# A minibinder against an antibiotic biosynthesis monooxygenase

A phenylalanine lies in a loop of the target, an antibiotic biosynthesis monooxygenase from Actinomycetota. With a nearby valine, an alanine and two prolines, it forms a nonpolar stretch beside an arginine-bearing helix. Structures and binding changes here are computed, not measured: each outcome reflects how a model judges the predicted interface.

Target sequence: MILEIACIEIAPENHEAFRTAITRAVDQELSASPGFIDFTLHQGIERPEAYQLHIRWETLEDHTIGFRESERFTAWREIIGGFFVAPPSLEHWSTN

Starting binder: SVEEFLEFLRSKGLDELAEMAREEFESGEMRILPFVREAERRGVSEETRAEIKRRLQDVAASML

Predicted starting complex, target first:
């Protein structure tokens, strides 16, 4: 089991639109990808413009190959990509 | 990809902006709107700035 943590920043005027878009993107694309386990969205308390996406996968390759090389990833990017103000940071973590 | 974005800028004769973008991506300091505003300060057309913004958003999204 692998935890993906992506840190992103969203412009202040776009928070509601982003929350709607990310919910749809998860429901339509991410959750249907083989190896997906769950998703949670976390908004920064100290920095409310910042979000963390927490995504659990059965294996690292389910994200880095299965999802990222699929048409689902293209659709995922089309739904949420316009909200980014900077490149996200992204890391994978093992559970121990 | 970042390389495709840099090639786009160079094809428009924007070599200084391309070098700036390359450095900002390498350092992790790229921010989309500040970069577009710098292009505006340098006289880049509104049409080209809109495409710069679109391409930068796509590059950022591809990193997820």
């Amino acid at each position: 089991m692998i935890l993906e943590i992506a840190c992103i920043e969203i412009a202040p005027e776009n928070h509601e639109a982003f929350r709607t878009a990310i919910t749809r993107a998860v429901d339509q694309e991410l959750s249907a990808s083989p190896g997906f386990i769950d998703f949670t969205l976390h908004q920064g308390i100290e920095r409310p413009e910042a979000y963390q996406l927490h995504i659990r996968w059965e294996t690292l390759e389910d994200h880095t190959i299965g999802f990222r090389e699929s048409e689902r990833f293209t659709a995922w990017r089309e739904i949420i990509g316009g909200f980014f103000v900077a490149p996200p940071s992204l890391e994978h973590w093992s559970t121990n | 990809s970042v390389e495709e974005f840099l090639e786009f800028l160079r094809s428009k004769g924007l070599d200084e902006l391309a070098e700036m973008a390359r450095e900002e991506f390498e350092s992790g300091e790229m921010r989309i709107l500040p970069f577009v505003r710098e292009a505006e300060r340098r006289g880049v057309s509104e049409e080209t700035r809109a495409e710069i913004k679109r391409r930068l958003q796509d590059v950022a999204a591809s990193m997820l």

The binder's fourth helix lies across that phenylalanine, Phe84, and the target's Arg77. Farther along the loop, binder Ile32 meets target Val85, while binder Phe25, Met30 and Met63 gather around target Pro87. Every replacement is made in the binder, and each variant is compared with the working design, the best so far.

## Ile32 to Leu and Ala61 to Gly

Provided both replacements are present, the binder's hold is predicted to loosen. Ile32, in the third helix, rests against target Val85 and shares a backbone hydrogen bond with it. Ala61, in the fourth, touches target Arg77 and Phe84. The variant cannot be placed reliably, perhaps because leucine branches differently or because glycine removes a useful methyl group.

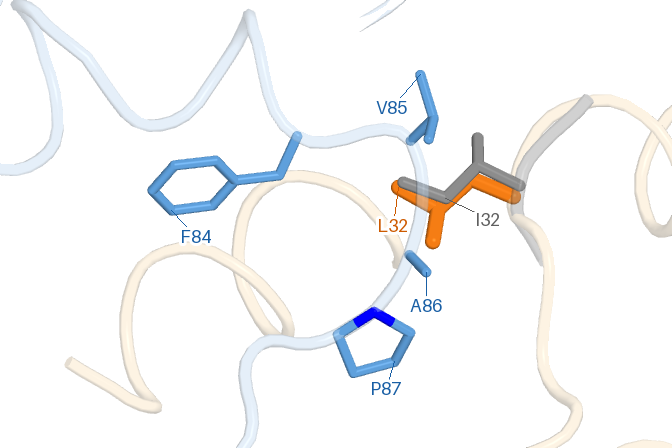
Ile32 to Leu near target Phe84, Val85 and Pro87, with the old side chain gray, the new one orange and target residues blue. Each close-up shows one of several predicted models, with close polar atoms joined by dashes; the text counts only contacts that most of the models share.

## Ala61 to Met and Leu64 to Met

Following these replacements, the binder is expected to bind less tightly. Leu64, the last residue, lies against target Trp76, Phe84 and Pro88. Methionine is similar in size to leucine but much larger than alanine, so crowding at 61 is plausible. With no dependable model of the complex, neither change can be judged separately.

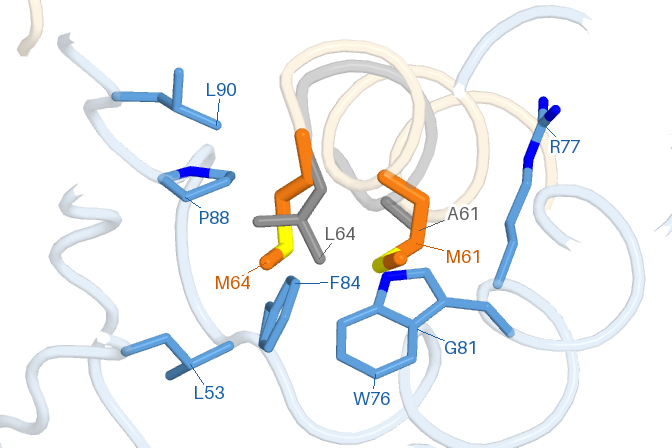
Ala61 to Met and Leu64 to Met among target Trp76, Arg77, Phe84 and Pro88.

## Met30 to Phe and Ser62 to Ala

According to the prediction, this variant binds worse than the working design. Met30 reaches from a loop to target Pro87, while Ser62, in the fourth helix, touches target Arg77 and hydrogen-bonds through its backbone to Arg68. The variant's position is uncertain. A rigid ring may fit poorly where a flexible chain lay, though the lost hydroxyl could also matter.

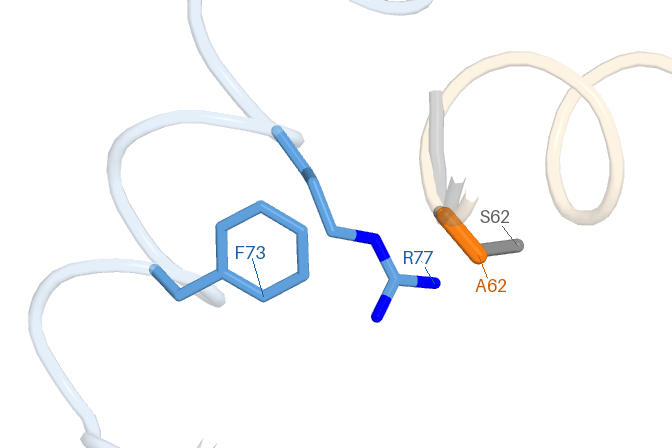
Ser62 to Ala beside target Phe73 and Arg77.

## Ser62 to Gly

Given glycine at 62, the model expects essentially unaltered binding. The position loses its hydrogen bond to target Arg68 and only grazes Phe73 and Arg77. The serine side chain appears dispensable, which casts more suspicion on the earlier Phe30. The starting binder remains the working design.

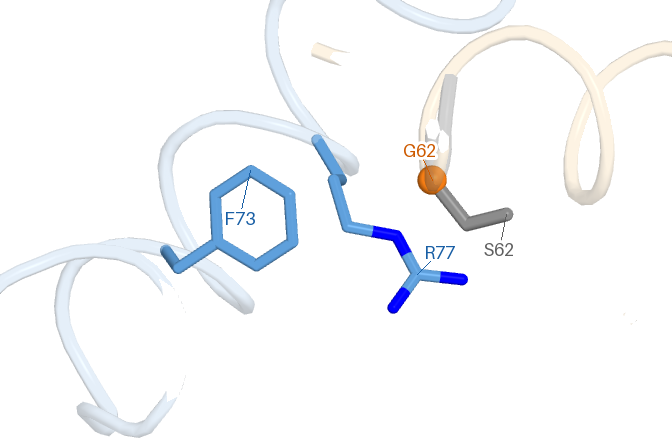
Ser62 to Gly beside target Phe73 and Arg77.

## Arg31 to Glu and Ala61 to Gln

This variant loses predicted affinity. Arg31, in a binder loop, forms a salt bridge with target Glu9, so glutamate would bring like charges together. Glutamine puts a longer, polar chain where Ala61 meets target Phe84. Either could explain why no convincing complex emerges.

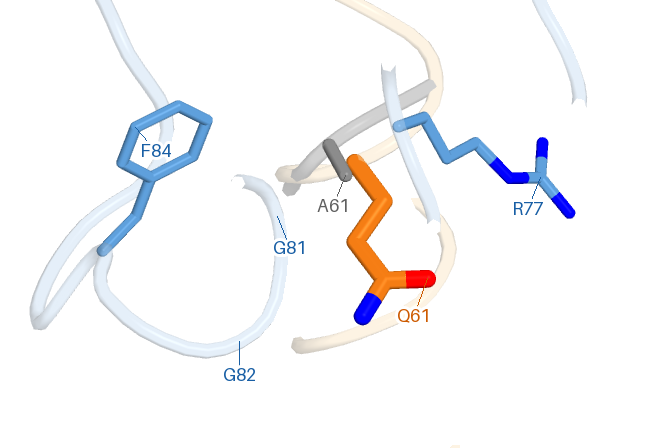
Ala61 to Gln near target Arg77, Gly81, Gly82 and Phe84.

## Leu64 to Met

With methionine alone at 64, predicted affinity increases greatly. The residue keeps its backbone hydrogen bonds to target His63 and Arg68 and its contacts with Phe84 and Pro88, but exchanges Trp76 for Phe73 and Ala6, which lies on a strand. The unbranched chain probably reaches into this nonpolar pocket better than forked leucine does.

This becomes the working design. It also implicates Met61 in the earlier loss with two methionines.

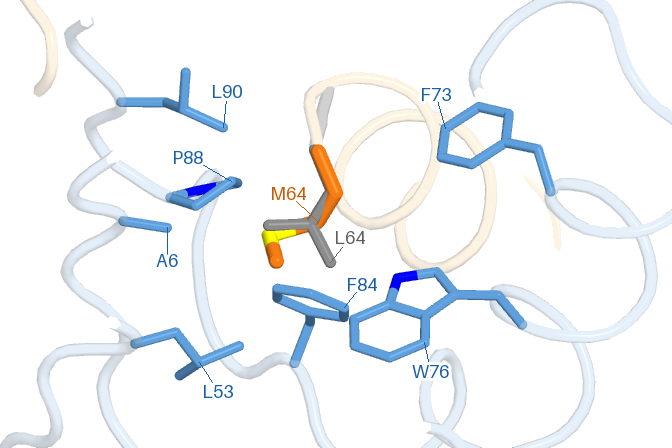
Leu64 to Met among target Ala6, Phe73, Trp76, Phe84 and Pro88.

## Asp58 to Trp and Ala60 to Val

Provided both fourth-helix replacements are present, the modelled hold loosens sharply. Tryptophan gives up the salt bridge from Asp58 to target Arg77 and lies along Arg77 and Glu78. Val60 adds target Ala86 and Pro87 to alanine's contact with Phe84.

The neighbors shift too: binder Ala61 meets target Gly81, Ser62 settles against target Arg77, and a backbone hydrogen bond to target Arg68 passes from Met63 to Ser62. Extra bulk may be displacing the helix, so added contacts need not mean a better fit.

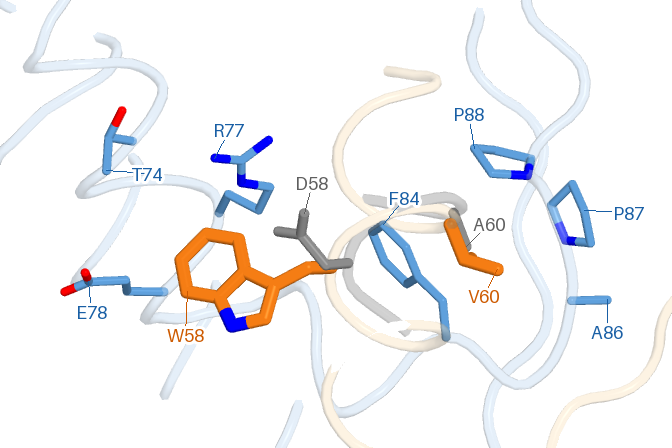
Asp58 to Trp and Ala60 to Val near target Arg77, Glu78, Phe84, Ala86 and Pro87.

## Asp58 to Trp and Ser62 to Gly

Following this pair, the binder is predicted to bind more tightly. Trp58 again trades the salt bridge for contact with target Arg77 and Glu78, now with a backbone hydrogen bond to Arg77. A broad ring can cover the hydrocarbon portions of such charged side chains. Gly62, like the serine before it in this design, only brushes target Phe73 and Arg77.

Both are carried forward. The result points to Val60 as the likelier cause of the preceding loss, although the variants also differ at 62.

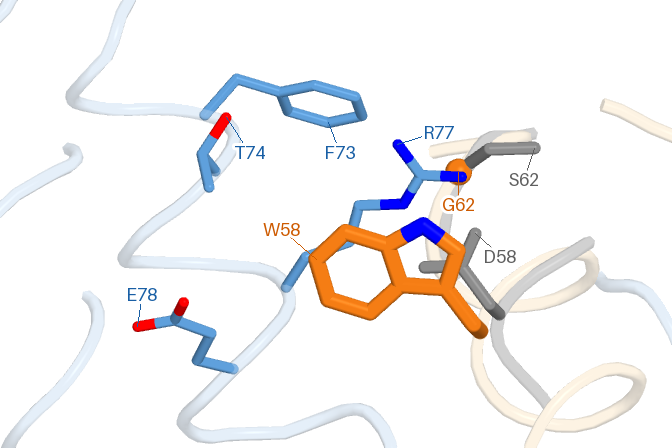
Asp58 to Trp and Ser62 to Gly beside target Phe73, Arg77 and Glu78.

## Gln57 to Leu and Ala60 to Val

According to the prediction, this variant binds far worse than the working design. Gln57, in the fourth helix, lies against target Gly82 and hydrogen-bonds to its backbone, a bond leucine's side chain cannot make. Valine again adds bulk beside target Phe84. The model finds no trustworthy arrangement, and either change may be responsible.

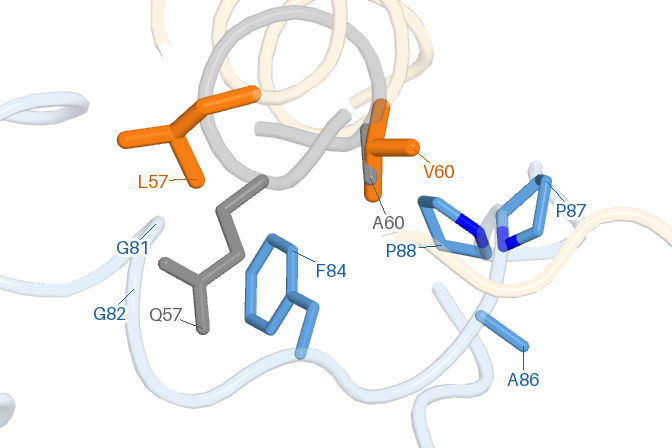
Gln57 to Leu and Ala60 to Val near target Gly82, Phe84 and Pro87.

## Glu29 to Asp and Leu33 to Glu

Given these replacements, the model expects improved binding. Neither position 29, in a loop, nor 33, in the third helix, touches the target consistently before or after, so the contacts offer no explanation. An indirect effect on the intervening binding segment is possible. Both enter the working design.

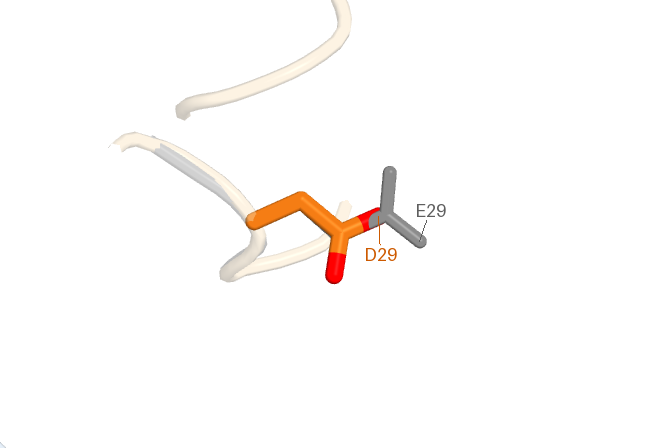
Glu29 to Asp, with no target residue near enough to be shown.

## Trp58 to Asp

The Asp58 variant loses predicted affinity. It regains the salt bridge with target Arg77 and keeps the backbone hydrogen bond, but gives up the ring's packing against Arg77 and Glu78. This single reversal shows that tryptophan itself contributes, apparently because covering this surface is worth more than pairing its charge. Trp58 stays.

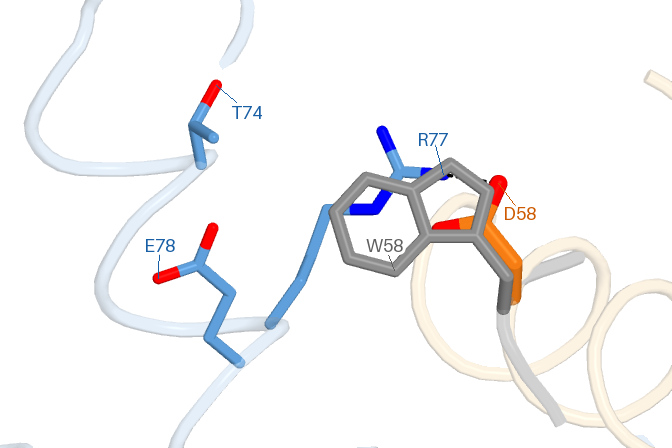
Trp58 to Asp beside target Thr74, Arg77 and Glu78.

## Ile32 to Met and Met64 to Ile

Computed affinity following this pair decreases steeply. Met32 keeps its backbone bond and contact with target Val85 and spreads onto Phe84 and Ala86. Ile64 retains target Ala6, Phe84 and the bond to His63, but exchanges Phe73 and Pro88 for Trp76. Binder Ala61 also moves from target Phe84 to Gly81. Branching at 64 may seat the helix differently, though Met32 could share the blame.

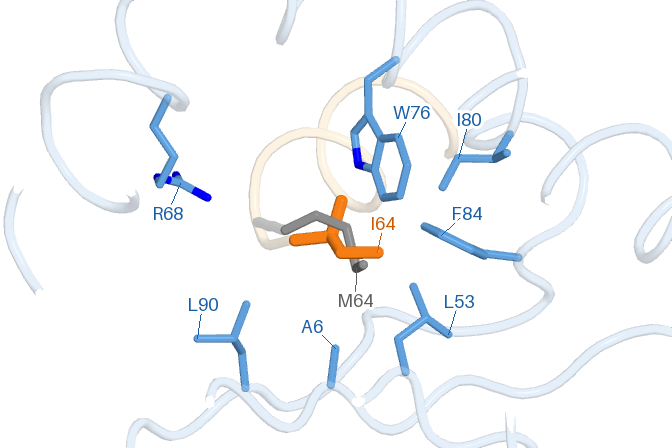
Met64 to Ile among target Ala6, Trp76 and Phe84.

## Ile32 to Val and Ala61 to Trp

Provided both are present, the hold is expected to loosen greatly. Valine shortens the side chain against target Val85, while tryptophan puts a large ring where a methyl group meets target Arg77 and Phe84. The complex is too uncertain to interpret, but crowding would agree with the Met61 result.

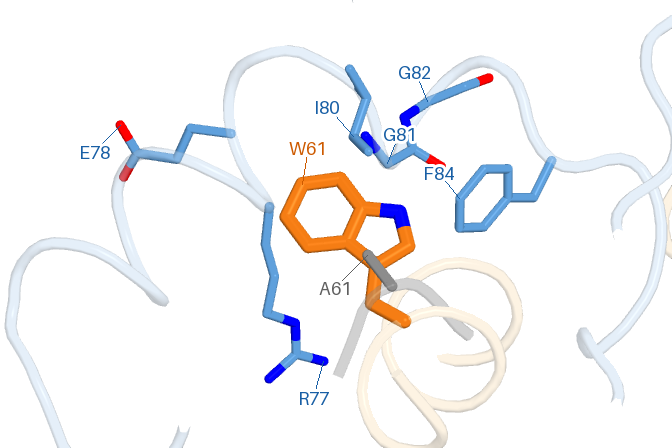
Ala61 to Trp near target Arg77, Gly81 and Phe84.

## Met64 to Lys

Following this replacement, the binder is predicted to bind much less tightly. Lysine is also long and unbranched, but would carry a charge into the pocket formed by target Ala6, Phe73, Phe84 and Pro88. No reliable placement is found. Reach evidently needs to come with a nonpolar tip.

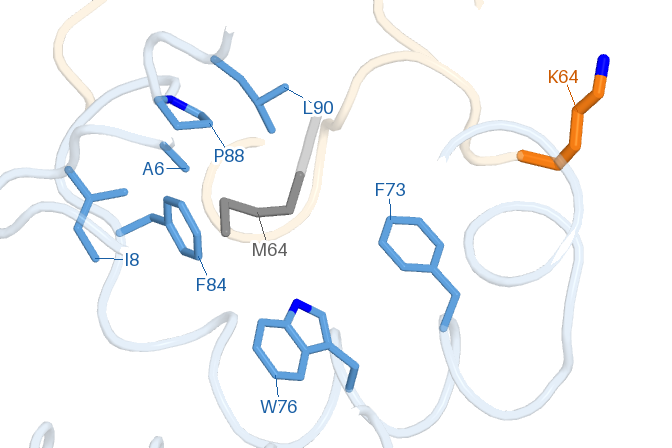
Met64 to Lys, overlaid on the working design's pose, among target Ala6, Phe73, Phe84 and Pro88.

## Ile32 to Val and Met63 to Leu

According to the prediction, this variant binds far worse than the working design. Val32 keeps both the contact and the backbone bond with target Val85. Leu63, at the end of the fourth helix, touches target Pro87 and Pro88 as methionine does. The unchanged partners leave the loss unexplained, though finer differences in shape may matter.

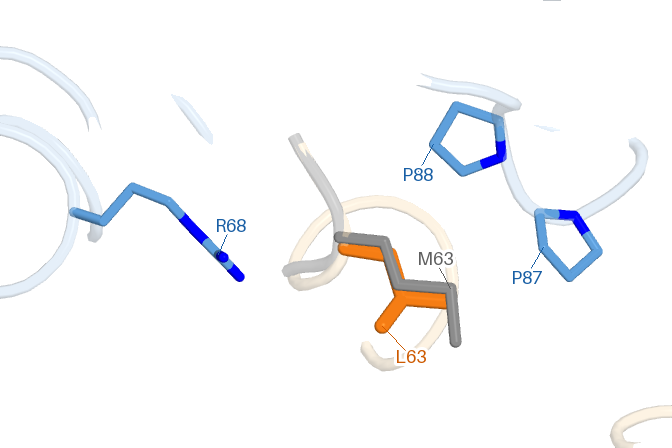
Met63 to Leu beside target Arg68, Pro87 and Pro88.

## Ile32 to Thr and Met64 to Ala

Given these replacements, the model expects greatly diminished binding. Threonine brings a hydroxyl to the nonpolar contact with target Val85, and alanine is too short to fill methionine's pocket. Both plausibly weaken the packing, and the binder's position is left unresolved.

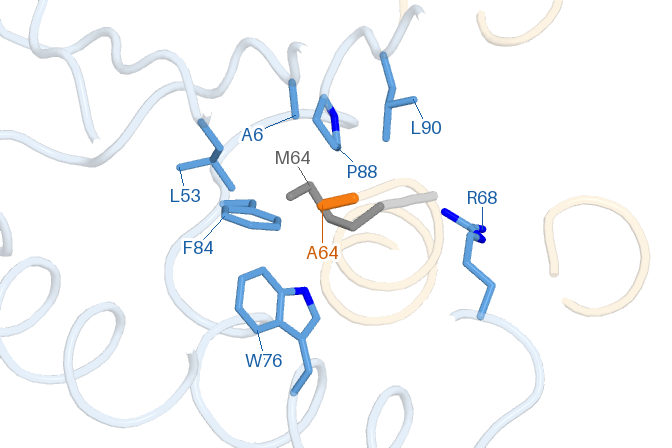
Met64 to Ala among target Ala6, Trp76, Phe84 and Pro88.

## Arg31 to Asp and Met64 to Ala

This variant loses much of its predicted affinity. Aspartate would face target Glu9 with a like charge in place of the salt bridge, while alanine again vacates the pocket. No credible complex is available to separate the effects.

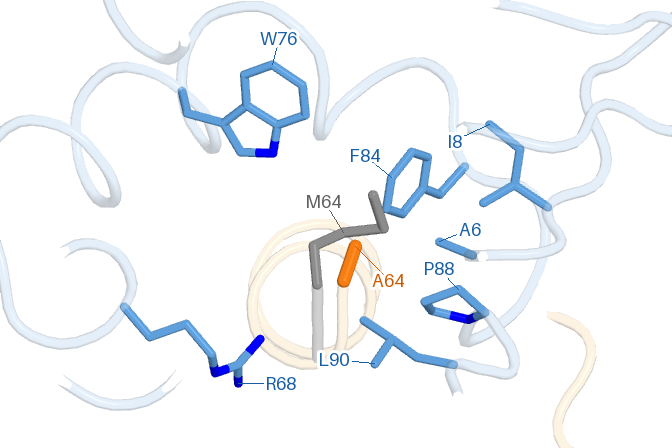
Met64 to Ala near target Ala6, Ile8, Phe84 and Pro88.

## Arg31 to Asn and Met64 to Leu

Modelled affinity following this pair decreases sharply. Asn31 loses the salt bridge to target Glu9 and only skims Val85 and Ala86. Leu64 resumes its starting contacts with target Trp76, Phe84 and Pro88 and its backbone bonds to His63 and Arg68, abandoning Ala6 and Phe73. Undoing the methionine gain could explain much of the loss, so the salt bridge's share is unknown.

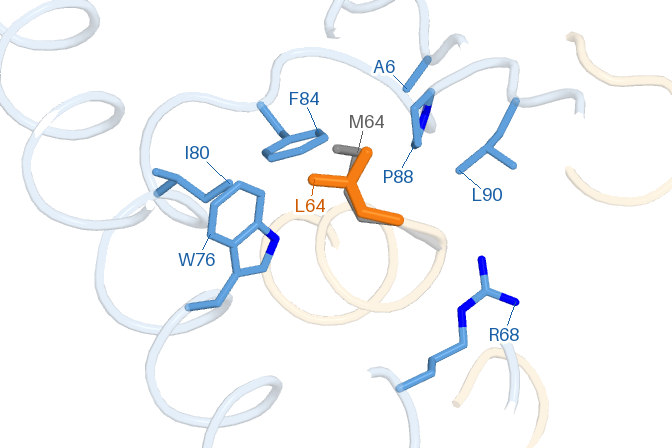
Met64 to Leu among target Ala6, Trp76, Phe84 and Pro88.

## The final design

The best design carries Asp29, Glu33, Trp58, Gly62 and Met64. It is predicted to bind far better than the starting binder, with a confidently modelled interface.

Final binder: SVEEFLEFLRSKGLDELAEMAREEFESGDMRIEPFVREAERRGVSEETRAEIKRRLQWVAAGMM

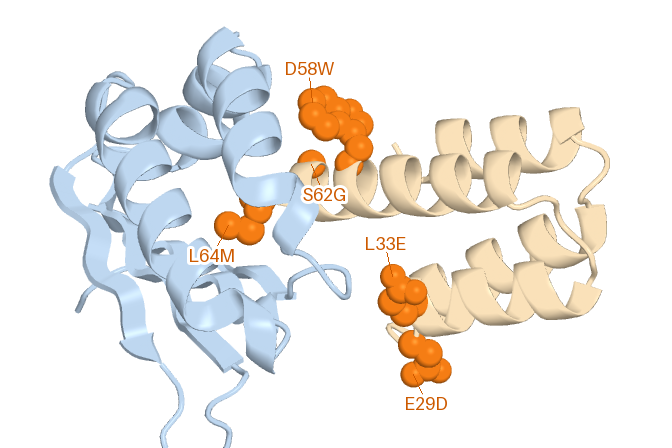
The whole final complex, with the target pale blue, the binder pale orange and side chains that differ from the start as orange spheres.

## What the target wants from a binder

The predictions most clearly favor methionine at binder position 64, long, unbranched and nonpolar, in the pocket of target Ala6, Phe73, Phe84 and Pro88. Leucine and lysine fare worse there, as do pairs containing isoleucine or alanine. At 58 they favor tryptophan across target Arg77 and Glu78 over a salt-bridging aspartate.

Between these anchors, alanines at binder positions 60 and 61 appear to let the helix lie close to target Phe84. Larger residues at either, or glycine at 61, occur only in poorer variants, though always with a second replacement. Position 62 accepts serine or glycine.

Paired replacements likewise suggest keeping binder Arg31 opposite target Glu9, Ile32 against Val85, Gln57 at the Gly82 backbone, and Met30 and Met63 around Pro87, where the untested Phe25 also sits. Asp29 and Glu33 help as a pair for reasons the contacts do not reveal. The predictions argue against charge in the methionine pocket, acidic residues facing target Glu9, and added bulk where the helix crosses target Phe84.